# Reshaping a minibinder against a bacterial ferritin

An exposed methionine, with a tyrosine beside it and aspartates nearby, marks a mostly helical site on ferritin from a Bacteroidota bacterium. An 88-residue minibinder meets this site mainly through its second and third helices.

Target sequence: MLSQKIEEICNRQVEREGYSFILYLAMASWAETRGYPGIARWLYAQADEEKMHMLKFIAYINERGGRAVIPTFRKPPEEYESVQKLFTEVLKHEQFITGSIHEIVERCLEEKDYTTHNWVQWFVTEQIEEESSVMDILDKLNLVGEKNMYMFDRDIFGLRSEAEPEG

Starting binder: RNITLSDLLDLLREEFPGDEAIAKRYLKELVDMAKNYRNMPEPSERIYKALRRYFEFLFKDSGQEFESKESFERFMDDLANYDDLENF

Modelled complex:
């Protein structure tokens, strides 16, 4: 059974992961209208992963005797100055989510909820990979430059680790 | 088998048959990227690994790889110095 404090912070994460889904969906839509179908495809795939993260929290809360509550979500931005700025915002958001996951870890230790502590470690590991993949993208964008986006857009989706089998 | 500049040029010719303008644009973007990499005083290990993985991804169907970091660095230098786009 979840304590009230653990239930509350997990429900906060439902909102935060759900917003991640909406945010990446809005970014993907923007990328399509800017003529970046490869980047859009990458962002749509990322949005699907964030939806899965939200659903994992919902299922866990309900399984452990809590009640997941689906909140209203903020409207994400509609416009971005550039692809580079867009991915800068992706990194900032993933760092915010990492901080949120670490707050859950801290709360679990305070509440001595070792079951939830163990369960949330999957997200701790996932965030390492999420941040790393976005940093790789930003490194490439810095080398490609905004004038030379054809190559980057064509190839970015094929480089996703989640689109390929492990090993 | 180690990836070379000649292999890249052949790959691009095969990828865009009948569309030399797109192939040349792609090659020019790769040349520019290689020049930017060369101009970095100390490229991080992250940048090296990301670019190595990117070029190896382009050759995934043949299974070609770079034999070493030194092979990758020579490839990038050759690419940065490529100056024959008009005859590509």
């Amino acid at each position: 059974m979840l304590s009230q404090k653990i239930e509350e912070i997990c429900n906060r994460q439902v909102e935060r992961e759900g917003y991640s889904f909406i945010l990446y969906l809005a970014m993907a839509s923007w990328a399509e209208t800017r003529g970046y179908p490869g980047i859009a495809r990458w962002l749509y795939a990322q949005a699907d992963e964030e939806k899965m993260h939200m659903l994992k929290f919902i299922a866990y809360i309900n399984e452990r005797g809590g009640r997941a509550v689906i909140p209203t979500f903020r409207k994400p931005p509609e416009e971005y100055e550039s692809v580079q700025k867009l991915f800068t915002e992706v990194l900032k958001h993933e760092q915010f989510i990492t901080g949120s996951i670490h707050e859950i870890v801290e709360r679990c230790l305070e509440e001595k909820d070792y079951t939830t502590h163990n369960w949330v470690q999957w997200f701790v590991t996932e965030q390492i990979e999420e941040e790393s993949s976005v940093m790789d993208i930003l490194d490439k964008l810095n080398l490609v430059g905004e004038k030379n986006m054809y190559m980057f857009d064509r190839d970015i989706f094929g480089l996703r680790s989640e689109a390929e089998p492990e090993g | 088998r180690n990836i070379t500049l000649s292999d890249l040029l052949d790959l691009l010719r095969e990828e865009f048959p009948g569309d030399e303008a797109i192939a040349k644009r792609y090659l020019k973007e790769l040349v520019d990227m290689a020049k930017n990499y060369r101009n970095m005083p100390e490229p991080s290990e992250r940048i090296y690994k990301a670019l190595r993985r990117y070029f190896e991804f382009l050759f995934k169907d043949s299974g070609q790889e770079f034999e070493s970091k030194e092979s990758f660095e020579r490839f990038m230098d050759d690419l940065a110095n490529y100056d024959d786009l008009e005859n590509f």

Every structure and outcome here is a computed prediction, with no laboratory measurement behind it. Each step alters the template, meaning the best design so far. Residues numbered above 100 are the target's, and all others named are the binder's.

## Step 1: Arg46→Ala/Arg53→Phe

Problem: Tighter or looser binding after Arg46→Ala/Arg53→Phe?

Solution: Looser, by prediction. On helix 3, Arg46 forms salt bridges with Asp136 and Asp139, and Arg53 also pairs with Asp136. The variant has no reliable placement, plausibly because neutral side chains cannot complement this acidic patch.

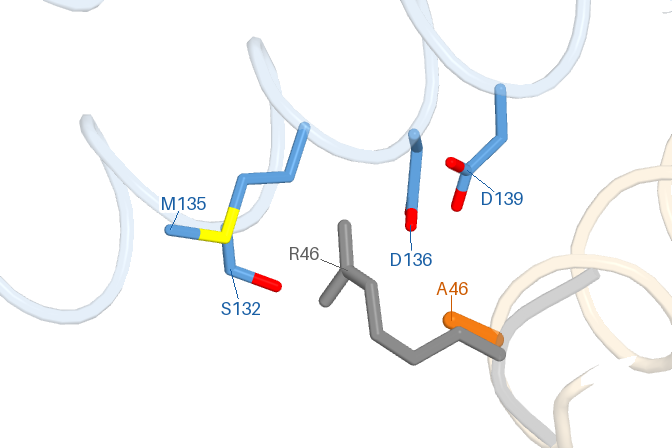
Arg46→Ala overlaid on the template near Asp136 and Asp139, with the old side chain gray, the new one orange and target residues blue. In every panel, a dashed line is a polar contact in that particular model; the text goes by what most predictions agree on, which may be fewer bonds.

## Step 2: Arg25→Val/Glu29→Ala

Problem: Does the Arg25→Val/Glu29→Ala variant hold the target more tightly?

Solution: Seemingly not; its predicted grip loosens. On helix 2, Arg25 rests against Tyr150, while Glu29 hydrogen-bonds to the backbone of Tyr150 and Met151. Alanine's side chain cannot make those bonds, which may explain why docking becomes uncertain.

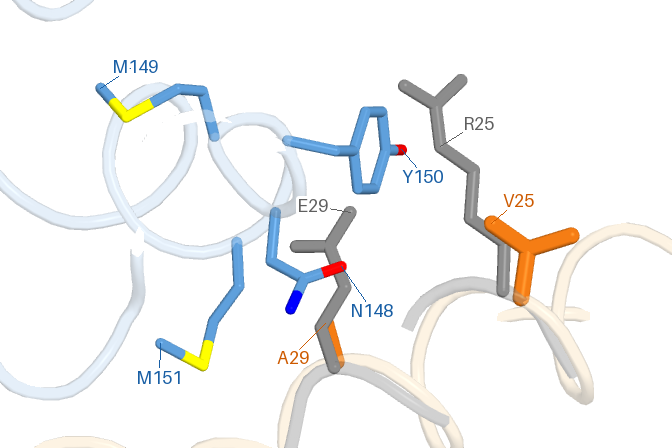
Arg25→Val/Glu29→Ala overlaid on the template near Asn148, Tyr150 and Met151.

## Step 3: Glu15→Pro/Glu29→Asp

Problem: Is Glu15→Pro/Glu29→Asp an upgrade?

Solution: No, a predicted downgrade, with no convincing complex. Aspartate keeps Glu29's charge but may be too short to reach the target backbone. Glu15 has no stable contact to lose, though proline could distort helix 1.

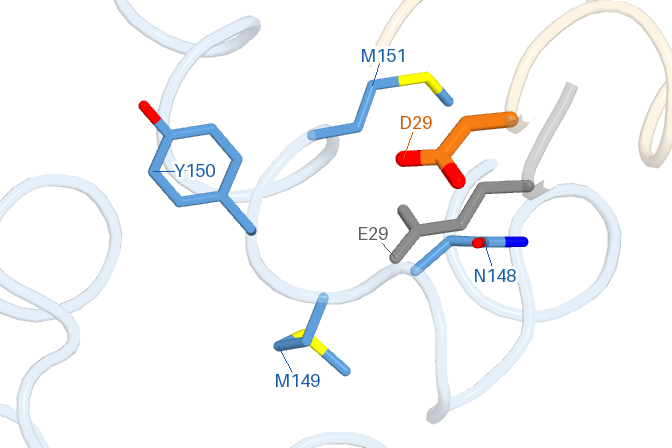
Glu29→Asp beside Asn148, Tyr150 and Met151.

## Step 4: Glu29→Asp/Tyr54→Ile

Problem: Suppose Glu29→Asp/Tyr54→Ile is introduced. What happens to binding?

Solution: It is expected to weaken. Tyr54 on helix 3 touches Lys140, Met151 and Leu159 and hydrogen-bonds to Asp155, a bond isoleucine cannot supply. Position 29 is shortened too, so either substitution could be unsettling the docking.

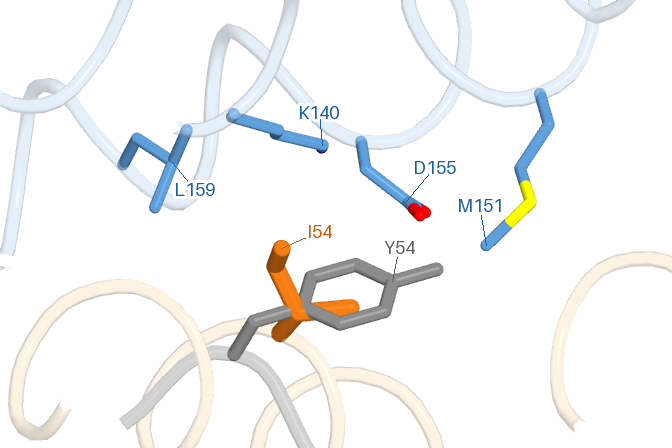
Tyr54→Ile among Lys140, Met151, Asp155 and Leu159.

## Step 5: Arg46→Gln/Ala50→Glu

Problem: Does Arg46→Gln/Ala50→Glu tighten or loosen binding?

Solution: It loosens in the model, leaving the binder's position unclear. Glutamine removes Arg46's positive charge, while glutamate puts a negative one where Ala50 meets Asp136. Lost attraction and new repulsion may both contribute.

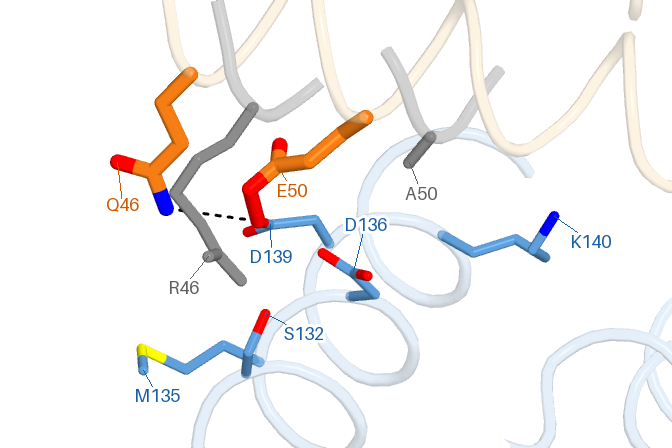
Arg46→Gln/Ala50→Glu facing Asp136, Asp139 and Lys140.

## Step 6: Glu29→Gln/Met33→Gln/Leu51→Ile

Problem: Does Glu29→Gln/Met33→Gln/Leu51→Ile give a firmer hold?

Solution: Apparently not; the computed hold slackens, and no clear fit emerges. Met33 and Leu51 both cover Leu143, and Met33 also meets Met151. Polar glutamine and beta-branched isoleucine may suit this hydrophobic patch poorly, but neutralizing Glu29 could matter as well.

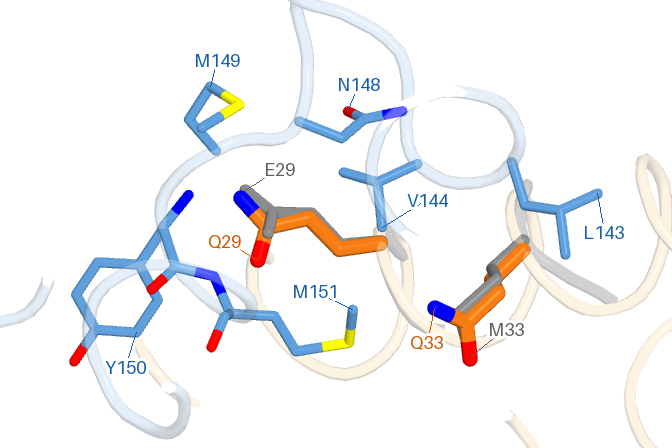
Glu29→Gln/Met33→Gln overlaid on the template near Leu143, Tyr150 and Met151.

## Step 7: Ala50→Val/Lys69→Arg

Problem: Does Ala50→Val/Lys69→Arg count as an upgrade?

Solution: Yes, a large predicted one, and this variant replaces the starting design as the template. Val50 lies against Asp136 as alanine does, and Arg46 gains a hydrogen bond to Met135's backbone. Position 69, on helix 4, makes no lasting contact either way. Valine may fill the interface more snugly, but neither substitution is tested alone.

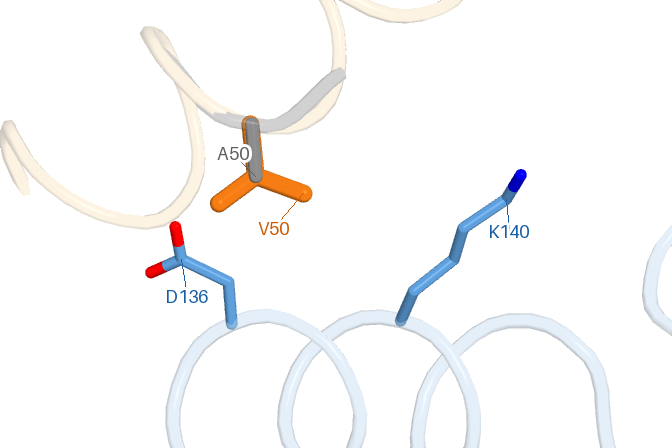
Ala50→Val beside Asp136 and Lys140.

## Step 8: Leu30→Lys/Arg46→Lys

Problem: What becomes of binding with Leu30→Lys/Arg46→Lys?

Solution: It is predicted to weaken sharply, with no dependable docking. Replacing Leu30 on helix 2 puts a charge where a nonpolar side chain meets Met151. Lys46 stays positive but lacks arginine's broad hydrogen-bonding group, so it may bridge the aspartates less well.

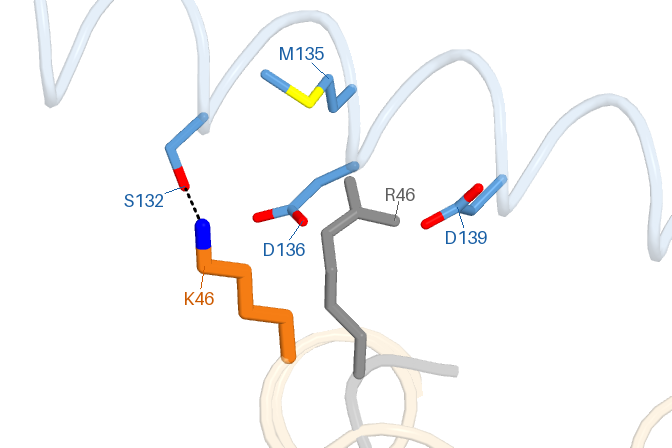
Arg46→Lys near Met135, Asp136 and Asp139.

## Step 9: Arg25→Glu/Leu51→Phe

Problem: Tighter or looser with Arg25→Glu/Leu51→Phe?

Solution: Much looser, as modelled, and the binder finds no settled position. Phenylalanine may crowd the spot where Leu51 meets Leu143. Glutamate reverses the charge beside Tyr150, whose aromatic ring may prefer arginine.

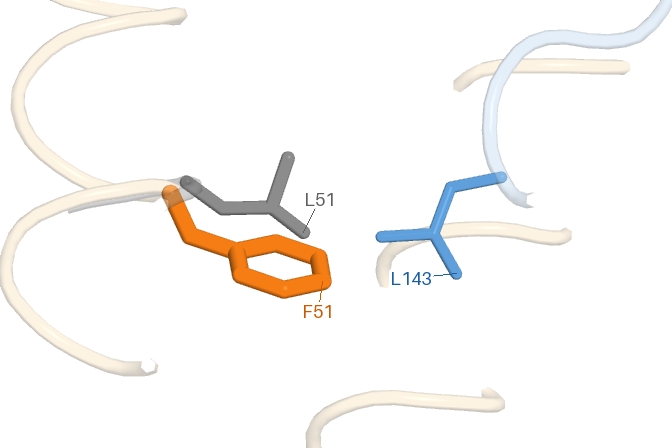
Leu51→Phe next to Leu143.

## Step 10: Asp32→Ser/Arg46→Gln

Problem: Does the Asp32→Ser/Arg46→Gln variant grip more tightly?

Solution: Seemingly not; its predicted grip is far weaker and its placement doubtful. Asp32 on helix 2 hydrogen-bonds to Asn148, which serine may not reach. Glutamine again cannot reproduce Arg46's salt bridges.

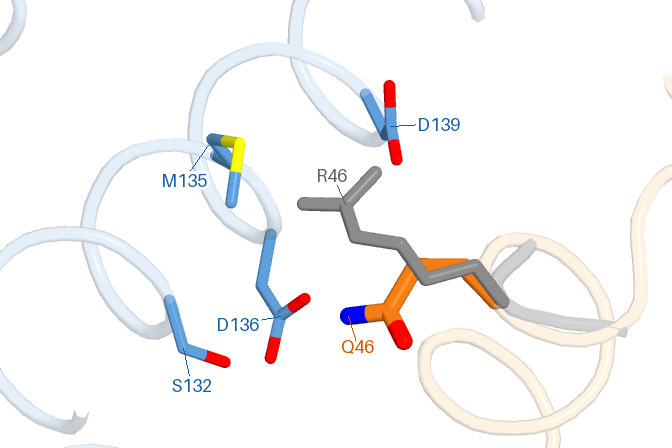
Arg46→Gln overlaid on the template near Asp136 and Asp139.

## Step 11: Arg25→Met/Arg46→Ala/Phe57→Gln

Problem: Is Arg25→Met/Arg46→Ala/Phe57→Gln an upgrade?

Solution: No, a steep computed downgrade, without a trustworthy complex. The charges facing Tyr150 and the aspartates disappear, as does the helix 3 ring covering Asp155, Gly158, Leu159 and Glu162. Any of these losses could contribute.

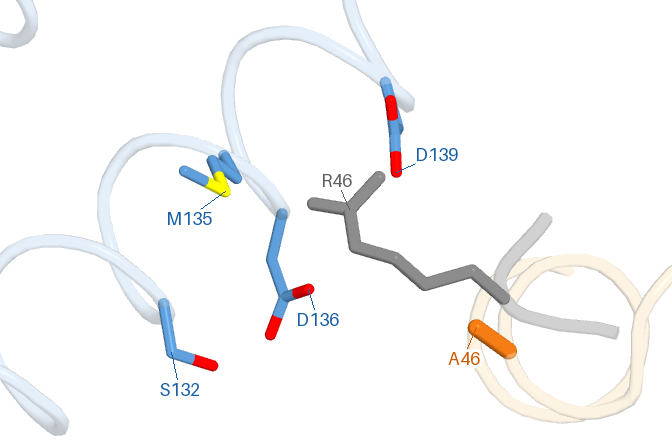
Arg46→Ala near Ser132, Asp136 and Asp139.

## Step 12: Lys49→Arg/Tyr54→Gln/Ser62→Thr

Problem: Suppose helix 3 receives Lys49→Arg/Tyr54→Gln/Ser62→Thr. How does binding respond?

Solution: It is expected to improve, and all three substitutions join the template. Arg49 forms a salt bridge with Asp136, where lysine has no steady partner. Gln54 gives up tyrosine's contacts with Met151 and Leu159, but keeps the hydrogen bond to Asp155 and adds one to Lys140. Position 62 stays off the interface.

Elsewhere, Met33 reaches Val144 and Ile47 reaches Leu143, while the bonds from Asp32 to Asn148 and Arg46 to Met135 lapse. The new contacts plausibly outweigh the losses, though no single substitution can claim the gain.

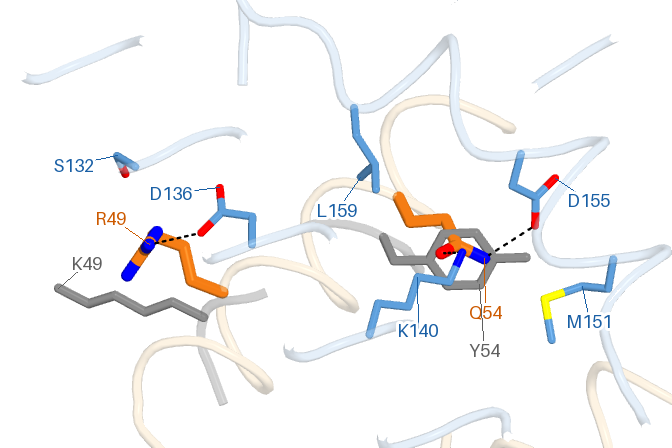
Lys49→Arg/Tyr54→Gln with Asp136, Lys140 and Asp155.

## Step 13: Tyr26→Leu/Asp32→Asn

Problem: Is binding tighter or looser after Tyr26→Leu/Asp32→Asn?

Solution: Far looser, by prediction. Tyr26 on helix 2 nestles among Tyr150, Met151 and Arg154 and hydrogen-bonds to Asp155, whereas Asp32 only grazes Lys147 and Asn148. The variant docks differently, with Leu26 against His117 and Asn32 brushing Thr125, suggesting that the tyrosine helps position the binder.

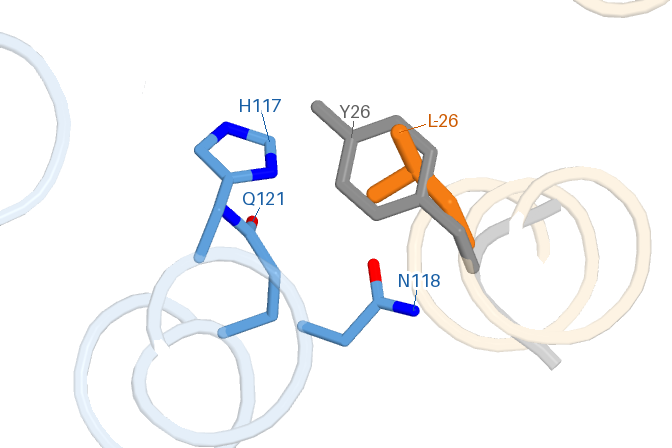
Tyr26→Leu near His117, Asn118 and Gln121, with the template overlaid on the variant.

## Step 14: Arg25→Tyr/Tyr26→Gln/Val50→Met

Problem: Does Arg25→Tyr/Tyr26→Gln/Val50→Met strengthen the hold?

Solution: Apparently not; the modelled hold weakens greatly, and docking is unresolved. Arg25 and Tyr26 both flank Tyr150, and glutamine cannot match Tyr26's flat surface. Methionine may also be too long for Val50's niche, now lined by Asp136, Lys140 and Leu159.

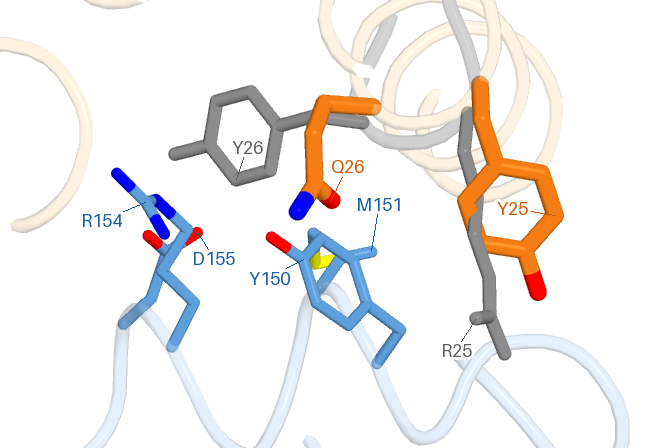
Arg25→Tyr/Tyr26→Gln overlaid on the template near Tyr150, Arg154 and Asp155.

## Step 15: Glu29→Ala/Arg46→Trp/Lys60→Arg

Problem: Is Glu29→Ala/Arg46→Trp/Lys60→Arg an upgrade?

Solution: No, a major predicted downgrade, with no credible fit. Glu29's bonds to the target backbone and Arg46's salt bridges are removed together. These are likelier causes than the change to Lys60, which has no regular target contact.

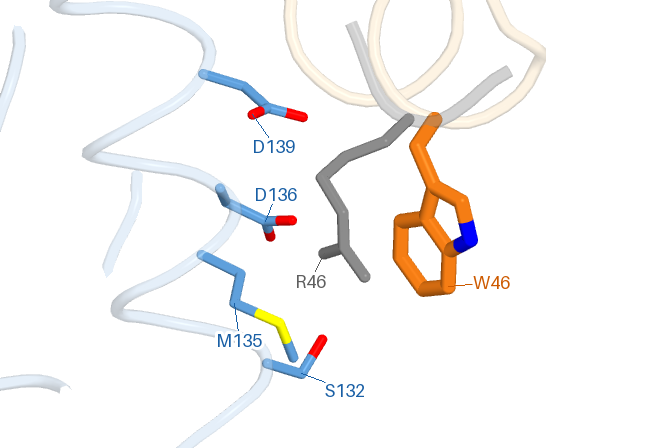
Arg46→Trp overlaid on the template near Met135, Asp136 and Asp139.

## Step 16: Ala23→Lys/Phe57→Tyr

Problem: What happens to binding if Ala23→Lys/Phe57→Tyr is introduced?

Solution: It is predicted to improve, and the template takes both substitutions. Tyr57 lies over Gly158 just as phenylalanine does, and position 23 on helix 2 has no consistent contact before or after. The contacts do not explain the gain.

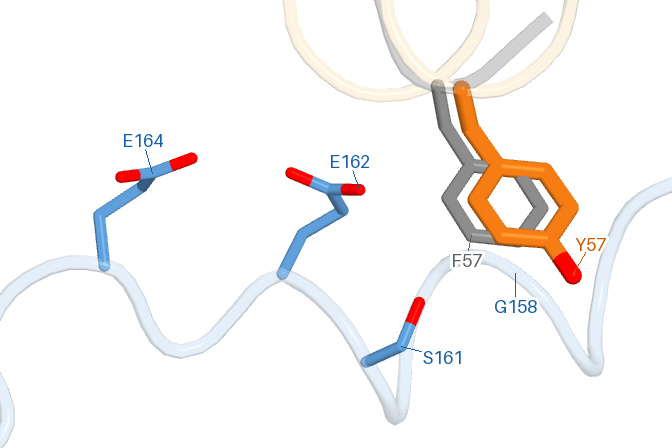
Phe57→Tyr near Gly158, Ser161 and Glu162.

## Step 17: Val31→Ile/Ile47→Gln

Problem: Tighter or looser after Val31→Ile/Ile47→Gln?

Solution: Much looser in the model, with no assured placement. Ile47 on helix 3 sits against Asp139, Lys140 and Leu143, where polar glutamine may pack poorly. Val31 lacks a steady target contact, though enlarging it could disturb the binder's fold.

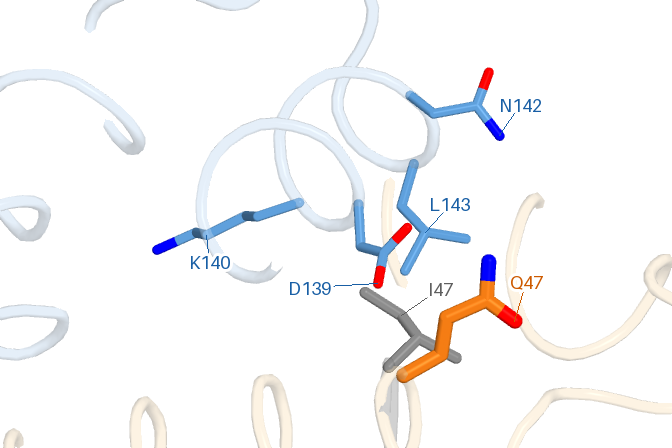
Ile47→Gln beside Asp139, Lys140 and Leu143.

## What this target wants

The best design comes from step 16 and is predicted to bind far better than the start. It carries Ala23→Lys/Lys49→Arg/Ala50→Val/Tyr54→Gln/Phe57→Tyr/Ser62→Thr/Lys69→Arg.

Final binder: RNITLSDLLDLLREEFPGDEAIKKRYLKELVDMAKNYRNMPEPSERIYRVLRRQFEYLFKDTGQEFESRESFERFMDDLANYDDLENF

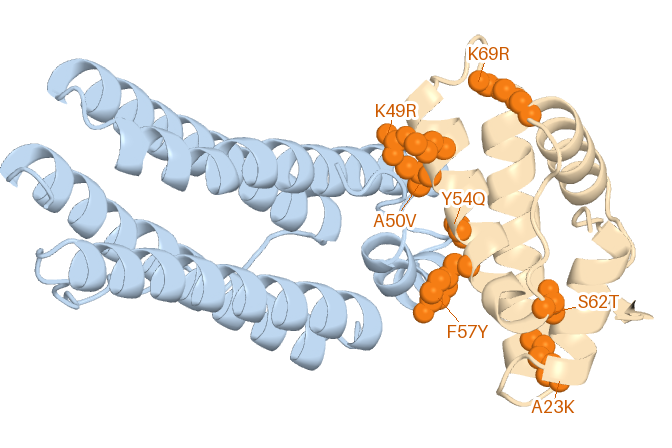
The final complex, with the target pale blue, the binder pale orange and side chains that differ from the start as orange spheres.

On helix 2, the predictions favor Tyr26 to pack around Tyr150 and bond to Asp155, and Glu29 to reach the backbone of Tyr150 and Met151. On helix 3, they favor arginines at 46 and 53 facing the acidic patch, compact valine at 50, a hydrogen-bonding glutamine at 54 and an aromatic ring at 57. Arg49's salt bridge does not persist in the final model. Across both helices, nonpolar side chains at 30, 33, 47 and 51 cover Leu143 and Met151.

Because substitutions always come in groups, each preference is an inference. The predictions argue against replacing Arg46 or Tyr26, shortening Glu29, placing an acid opposite Asp136, or bringing polar or oversized side chains into the hydrophobic patch.